# Editing a minibinder against a winged helix domain protein

The target is the conserved virulence factor B-like winged helix domain-containing protein from Flavobacteriaceae.

Target sequence: MVASSRLSKFLNNESVNFRVNEEVSLLVYRRSELGWDVVVNNMHRGLIFNSDVFQKIQVGDALQGFVKQIRPDKKLDIVLQPMGLKALEPAADQIFQALQEQGGFLKLNDSSSPEEIRSLLSMSKKTFKKAVGTLYKDKKITLEEDGIYMVTKTP

Starting binder sequence: QESVEELIEQLEFMLEIMMPVMREMMKRIEKSGGNNKELKKKFKKRARKFLKVLFKMLEKIEEAAQQ

The two are predicted to dock like this:
Amino acid sequence: MVASSRLSKFLNNESVNFRVNEEVSLLVYRRSELGWDVVVNNMHRGLIFNSDVFQKIQVGDALQGFVKQIRPDKKLDIVLQPMGLKALEPAADQIFQALQEQGGFLKLNDSSSPEEIRSLLSMSKKTFKKAVGTLYKDKKITLEEDGIYMVTKTP
Amino acid sequence: QESVEELIEQLEFMLEIMMPVMREMMKRIEKSGGNNKELKKKFKKRARKFLKVLFKMLEKIEEAAQQ
């Protein structure tokens, strides 16, 4: 009988060293009592625990996630949001995606009401302000009196 | 160089993934009475991807078995 750790070693000839908080591609293929079984980067076994799920997911979903830890048997524990400073990136990504869908402009600023922000972006004003700061620091948006604009460098 | 045994184990893992994904997608299409065009598009796209991977794995197994 081949133990799962031995099988993972032999199946991962092209394996790369994963890092904690590394962004990875996921395919959800099975629901279990502990959480969701996923394939990571089309090759590696992963698990998202129930306690780490804060969004609706289904078998068949293709998602992005982040490495929480690498088990001794090379199975990966996965989260859908990054830890620490990167935890603001999901909110920043929501704002950036909304900018893309609205043609590069959102009529929102520091004076926007919490209700307006929640209605458009499904986030608190506190989270919005932090995410906008992150996007601005990363030079992905500009802040004007009439709202926020997506930075584009290509035609 | 991967052995035939290693390639067969990779194929088994791919099937372990493919079967529940395809089964769940078919159940959703049946539940919609076949009226959900978006689900049908997703099913065909996923099936095409799985088939491409399967054919590639089979070619590798055949090549390895001849060496």

All structures and binding outcomes here are computed predictions, untested by experiment.

Mutant 1. The starting binder, the first parent sequence, has no reliably modelled position on the target, so its E24 and R46 have no assignable contacts. Would one expect E24I/R46D to bind less well?

Prediction: Yes, weaker binding is expected. With neither design confidently placed, contacts cannot explain why.

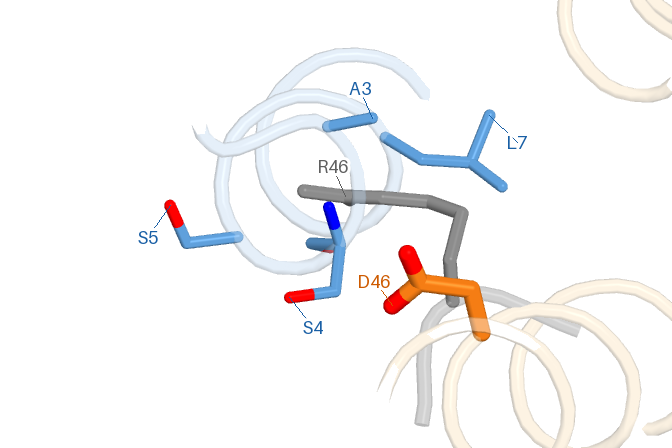
R46D near target A3, S4, S5 and L7, with the old binder laid onto the new pose (old side chain gray, new orange, target residues blue). The close-ups each come from a single predicted structure, whose polar contacts are dashed; the description keeps to bonds found in a majority of the models.

Mutant 2. F13L/V21L changes two hydrophobic residues in the binder's first helix, neither with known partners. Is it better, worse or a tie?

Prediction: Worse. The binding mode stays uncertain and offers no explanation.

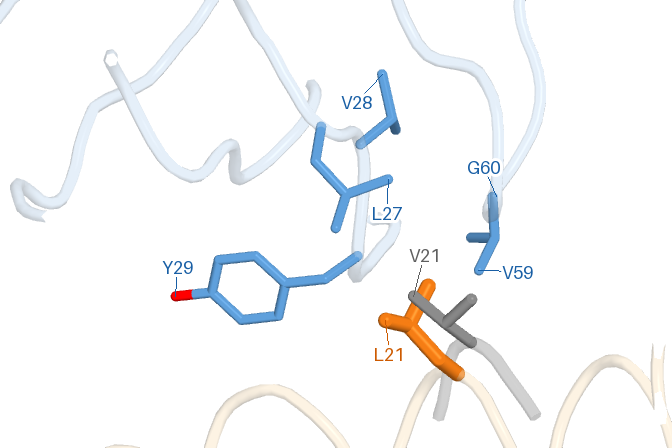
V21L with target L27, V28, Y29, V59 and G60.

Mutant 3. Binder F13 and I17 likewise have no dependable contacts. Is binding lower or higher after F13M/I17P?

Prediction: Lower. The binder still has no settled placement. Proline may disturb the first helix, but its effect cannot be separated from that of F13M.

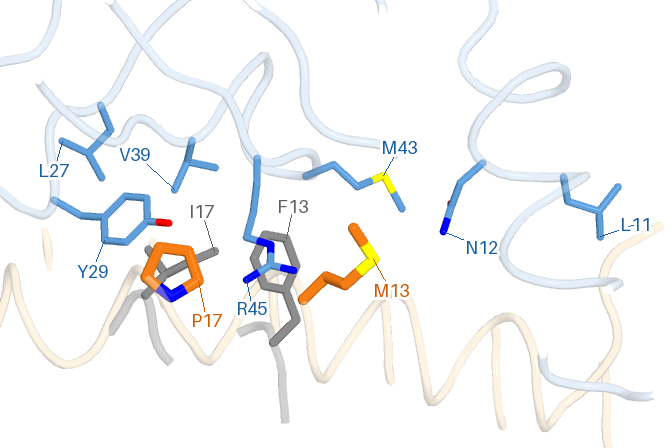
F13M/I17P with target L11, N12, L27, Y29, V39, M43 and R45.

Mutant 4. E16D/E24R shortens one acidic binder side chain and reverses the charge of another, both without established partners. Should it bind worse than the parent sequence?

Prediction: Yes, worse. No trustworthy arrangement emerges, so the cause remains open.

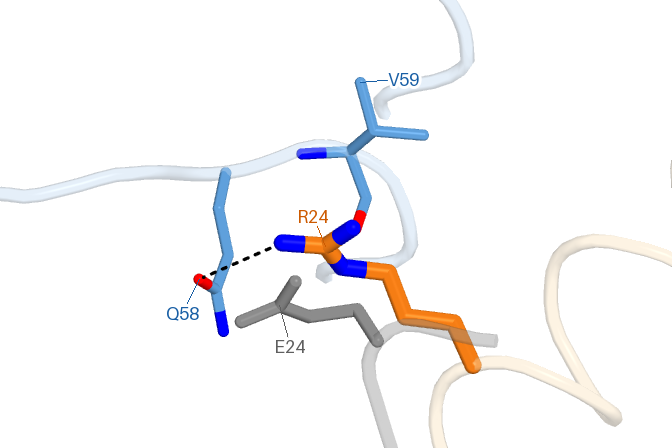
E24R with target Q58 and V59.

Mutant 5. I17V trims one carbon from a binder residue whose contacts are undefined. Is binding worse or better?

Prediction: Far better, and this becomes the parent sequence. The binder now docks confidently, with V17 against target Y29 and V39, both on strands. Valine probably fits this hydrophobic patch more snugly than the longer isoleucine, letting the helix settle.

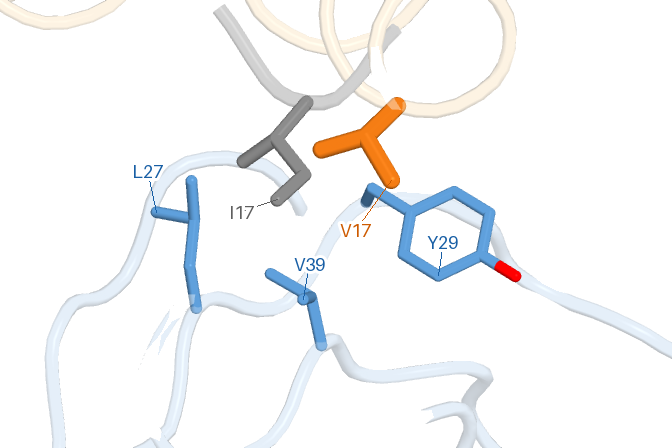
I17V with target L27, Y29 and V39.

Mutant 6. Binder E24 rests on target V59, while binder K27 makes no lasting contact. Would one anticipate weaker binding from E24D/K27E?

Prediction: Yes, weaker binding is anticipated. D24 still meets target V59, but the binder shifts. Its R46 gains a hydrogen bond to the backbone of target G60, while its V21 and R46 both leave target L27. The lost packing may outweigh the new bond.

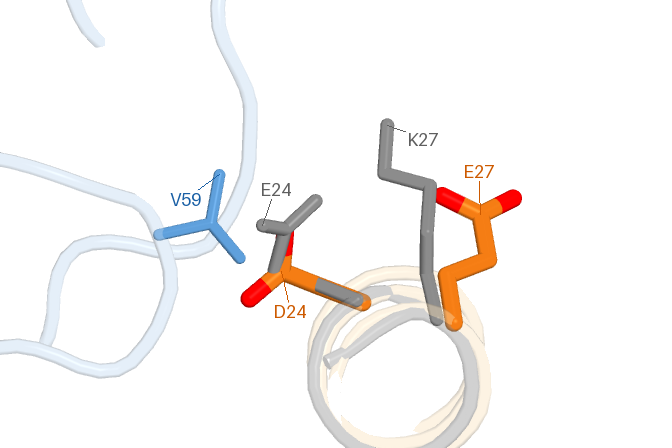
E24D/K27E with target V59, the old binder laid onto the new pose.

Mutant 7. Binder F13 lies against target Y29, V39, H44 and R45, and binder P20 against target Y29. Does F13W/P20L rate as better, worse or a tie?

Prediction: Better by a wide margin, and both edits are carried forward. W13 keeps those partners, reaches target M43 and hydrogen-bonds to target Y29. L20 touches target Y29 and R30. The binder moves, and its E16 loses a salt bridge to target R45. Tryptophan offers a broader ring with a hydrogen-bond donor, while leucine suits a helix better than proline, so either or both could explain the gain.

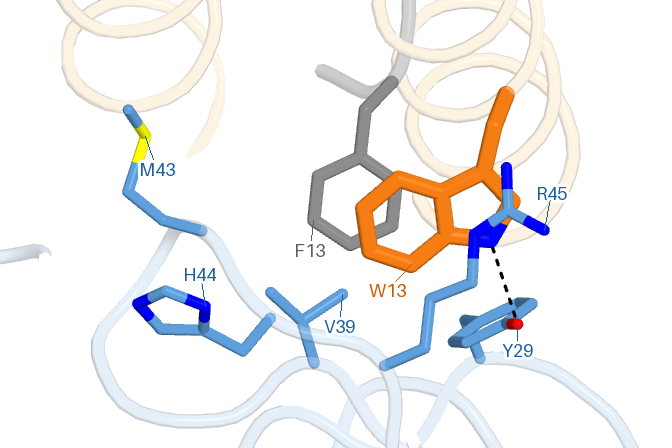
F13W with target Y29, V39, M43, H44 and R45.

Mutant 8. Binder V17 sits on target Y29 and V39, and binder E24 on target V59. Is binding lower or higher after V17S/E24A?

Prediction: Much lower. The binder can no longer be placed reliably. Small, polar serine probably suits the hydrophobic patch poorly, though shortening E24 may also contribute.

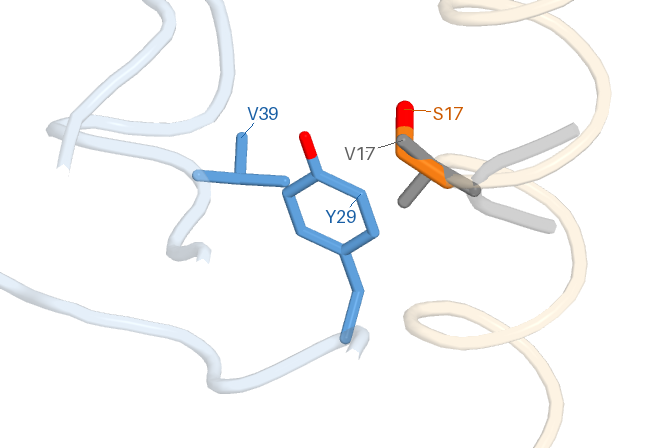
V17S with target Y29 and V39.

Mutant 9. Neither M26 nor K41 of the binder consistently touches the target. Should M26R/K41R bind worse than the parent sequence?

Prediction: No, about the same, and the edits are not kept. Neither arginine engages the target steadily, which likely explains the tie.

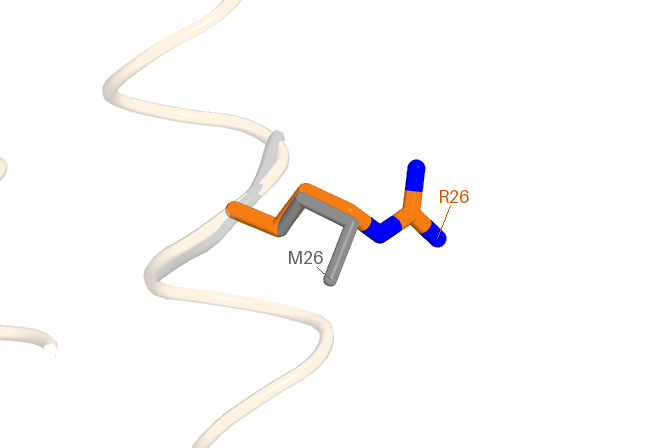
M26R, the old binder laid onto the new pose, with no target residue close enough to draw.

Mutant 10. Binder L20 contacts target Y29 and R30, and binder V21 contacts target L27 and Y29. Is binding worse or better with L20Y/V21I?

Prediction: Worse. Both positions keep their partners, and I21 adds target V59. The binder shifts, so that its M14 meets target N42, its R28 hydrogen-bonds to target Q58 and its K42 forms a salt bridge with target D61. However, binder W13 loses its hydrogen bond to target Y29 and its packing against target Y29 and M43. The extra bulk may unseat the tryptophan at a cost the new contacts cannot repay.

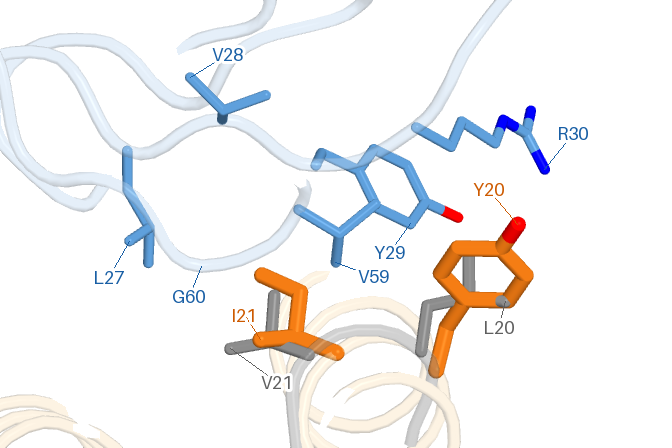
L20Y/V21I with target L27, V28, Y29, R30, V59 and G60.

Mutant 11. Binder R28 lies along target Q58 and hydrogen-bonds to the backbone of target V59, in a loop. Would one expect R28E to bind less well?

Prediction: Yes, far weaker binding is expected, and the docking becomes uncertain. Glutamate reverses the charge and cannot donate a hydrogen bond to a backbone carbonyl, which plausibly releases the loop.

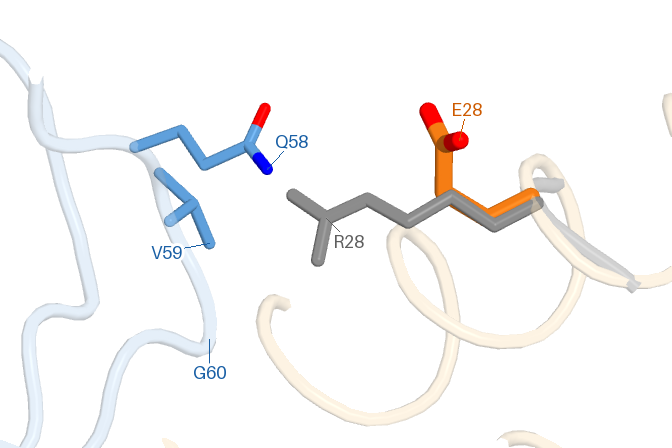
R28E laid onto the earlier design's pose, with target Q58, V59 and G60.

Mutant 12. E24L/K56E replaces the binder glutamate beside target V59 and a second-helix lysine with no stable target contact. Is it better, worse or a tie?

Prediction: Far worse. L24 still touches target V59 and E56 finds no steady partner, so the contacts do not explain the drop, and neither edit can be singled out.

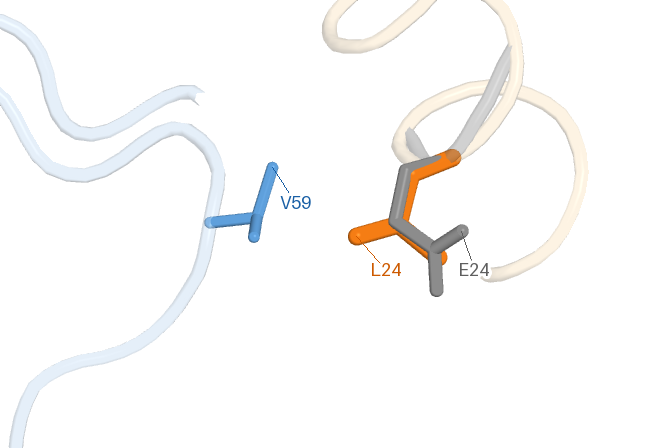
E24L with target V59, the old binder laid onto the new pose.

Mutant 13. R28Y puts an aromatic ring in place of the binder arginine that holds target Q58 and V59. Is binding lower or higher afterward?

Prediction: Much lower, with no dependable placement. Tyrosine can donate a hydrogen bond, but its rigid ring probably cannot reproduce arginine's flexible, positively charged approach to the loop.

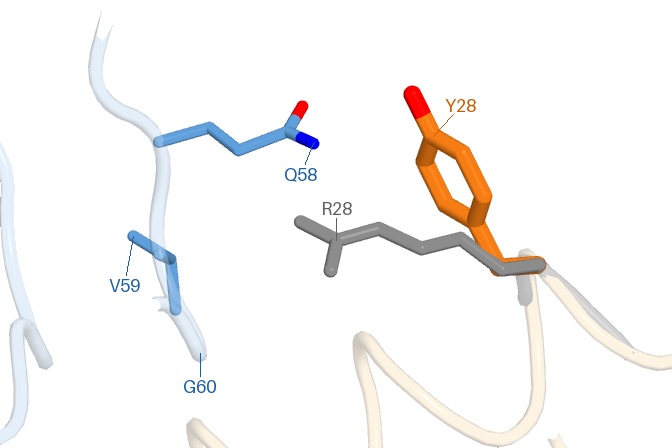
R28Y laid onto the earlier design's pose, with target Q58, V59 and G60.

Mutant 14. R28I swaps the same partner of target Q58 and V59 for a branched hydrophobic residue. Should it bind worse than the parent sequence?

Prediction: Yes, far worse, and the binding mode is again unresolved. Since acidic, aromatic and aliphatic replacements all lose, this position appears to need arginine's combination of reach, charge and hydrogen-bond donors.

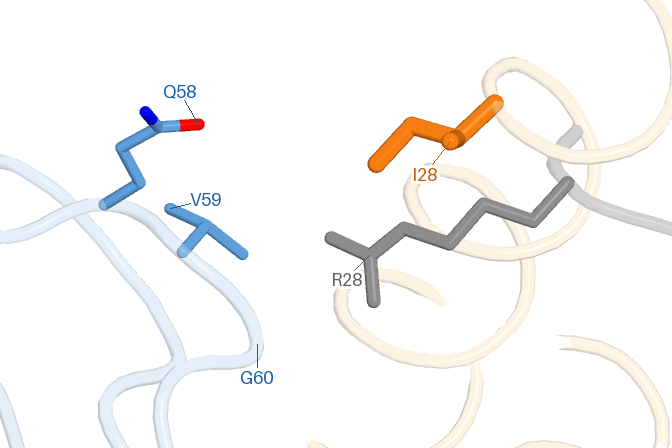
R28I with target Q58, V59 and G60.

Mutant 15. Binder W13 hydrogen-bonds to target Y29 and nestles among target Y29, V39, M43, H44 and R45, whereas binder V53 only grazes target N42 and M43. Is binding worse or better with W13E/V53F?

Prediction: Far worse, and confident docking is lost. Trading the large ring for a charge in a partly hydrophobic site is the likelier cause, although crowding by F53 cannot be excluded.

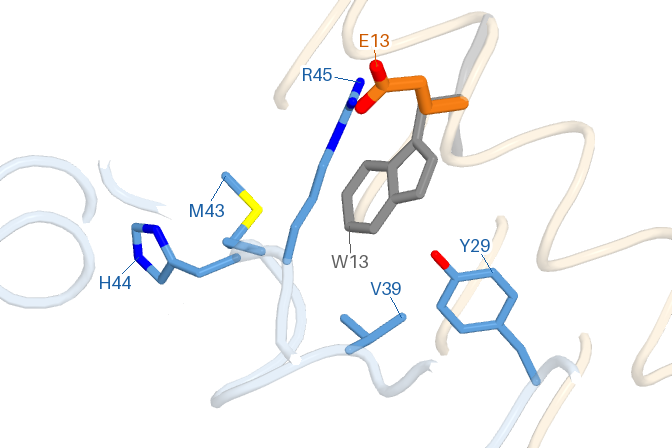
W13E laid onto the earlier design's pose, with target Y29, V39, M43, H44 and R45.

Mutant 16. Binder K27 and K49 have no persistent target partners. Would one anticipate weaker binding from K27E/K49N?

Prediction: No, better binding is anticipated, and this becomes the parent sequence. N49 hydrogen-bonds to target N42, while E27 remains unengaged. Binder M25 now meets target G60, binder R28 hydrogen-bonds to target Q58, and binder R46 trades contact with target L27 for a hydrogen bond to the target's G60 backbone. The new polar contacts plausibly secure both helices, though a contribution from K27E remains possible.

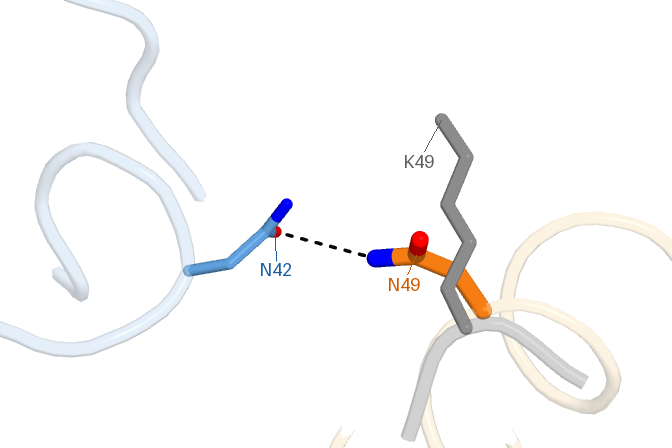
K49N with target N42.

Mutant 17. F50Y adds a hydroxyl to the binder ring that leans on target L27. Is it better, worse or a tie?

Prediction: Worse. Y50 keeps that contact, but binder N49 loses its hydrogen bond to target N42. Accommodating a polar group near the hydrophobic surface may nudge the neighbouring asparagine out of alignment.

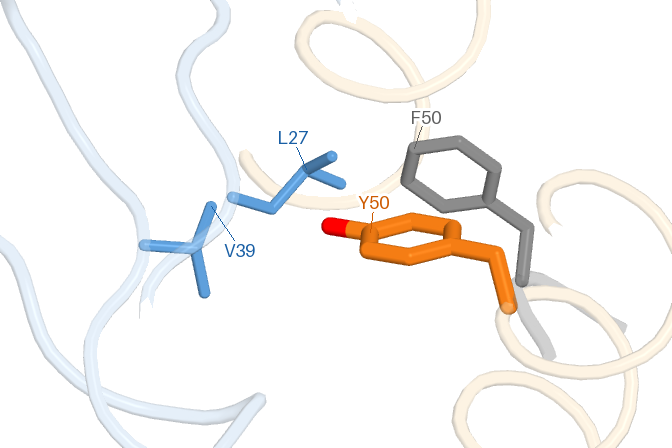
F50Y with target L27 and V39.

Mutant 18. N49Q lengthens the binder side chain that hydrogen-bonds to target N42. Is binding lower or higher after this edit?

Prediction: Lower. Q49 finds no steady partner. Binder R46 returns to target L27, but binder M25 leaves target G60 and binder R28 loses its hydrogen bond to target Q58. Since the amide is retained, asparagine's shorter length seems to be what matters.

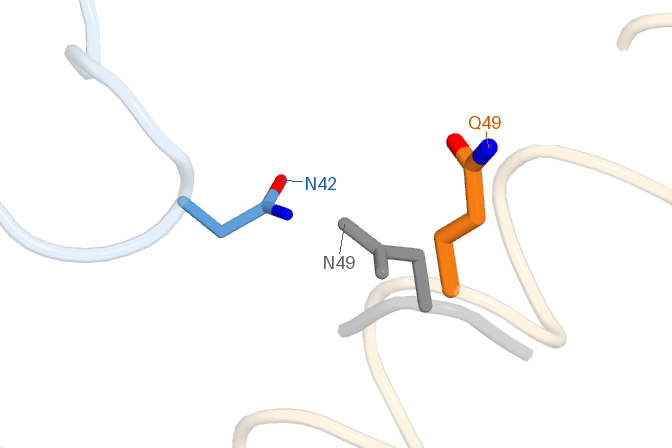
N49Q with target N42.

The best design overall is mutant 16, which carries F13W/I17V/P20L/K27E/K49N. It has a confidently modelled interface and is predicted to bind far better than the start.

Final sequence: QESVEELIEQLEWMLEVMMLVMREMMERIEKSGGNNKELKKKFKKRARNFLKVLFKMLEKIEEAAQQ

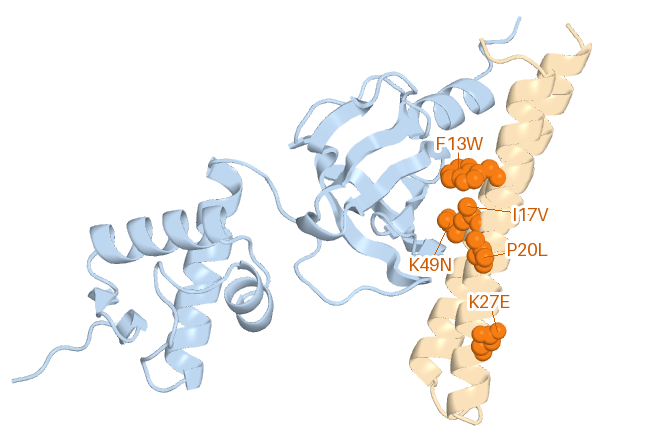
The final complex, with the target pale blue, the binder pale orange and side chains that differ from the start as orange spheres.

The predictions favor a binder that covers target L27, Y29 and V39 with closely fitted hydrophobic side chains. On the binder, that means valine at 17, tryptophan at 13 together with leucine at 20, valine at 21 and phenylalanine at 50. Around this core they favor arginine at 28 for the target's Q58 and V59 loop, and asparagine at 49 for target N42. In the final model, binder Q10 and R46 also hydrogen-bond to the target backbone at M43 and G60, respectively, and binder E16 forms a salt bridge with target R30.

The predictions disfavor acidic, aromatic or aliphatic replacements for binder R28, tyrosine at 50 and glutamine at 49. Less directly, because the edits come in pairs, they argue against glutamate at 13, serine or proline at 17, further bulk at 20 and 21, and replacing binder E24.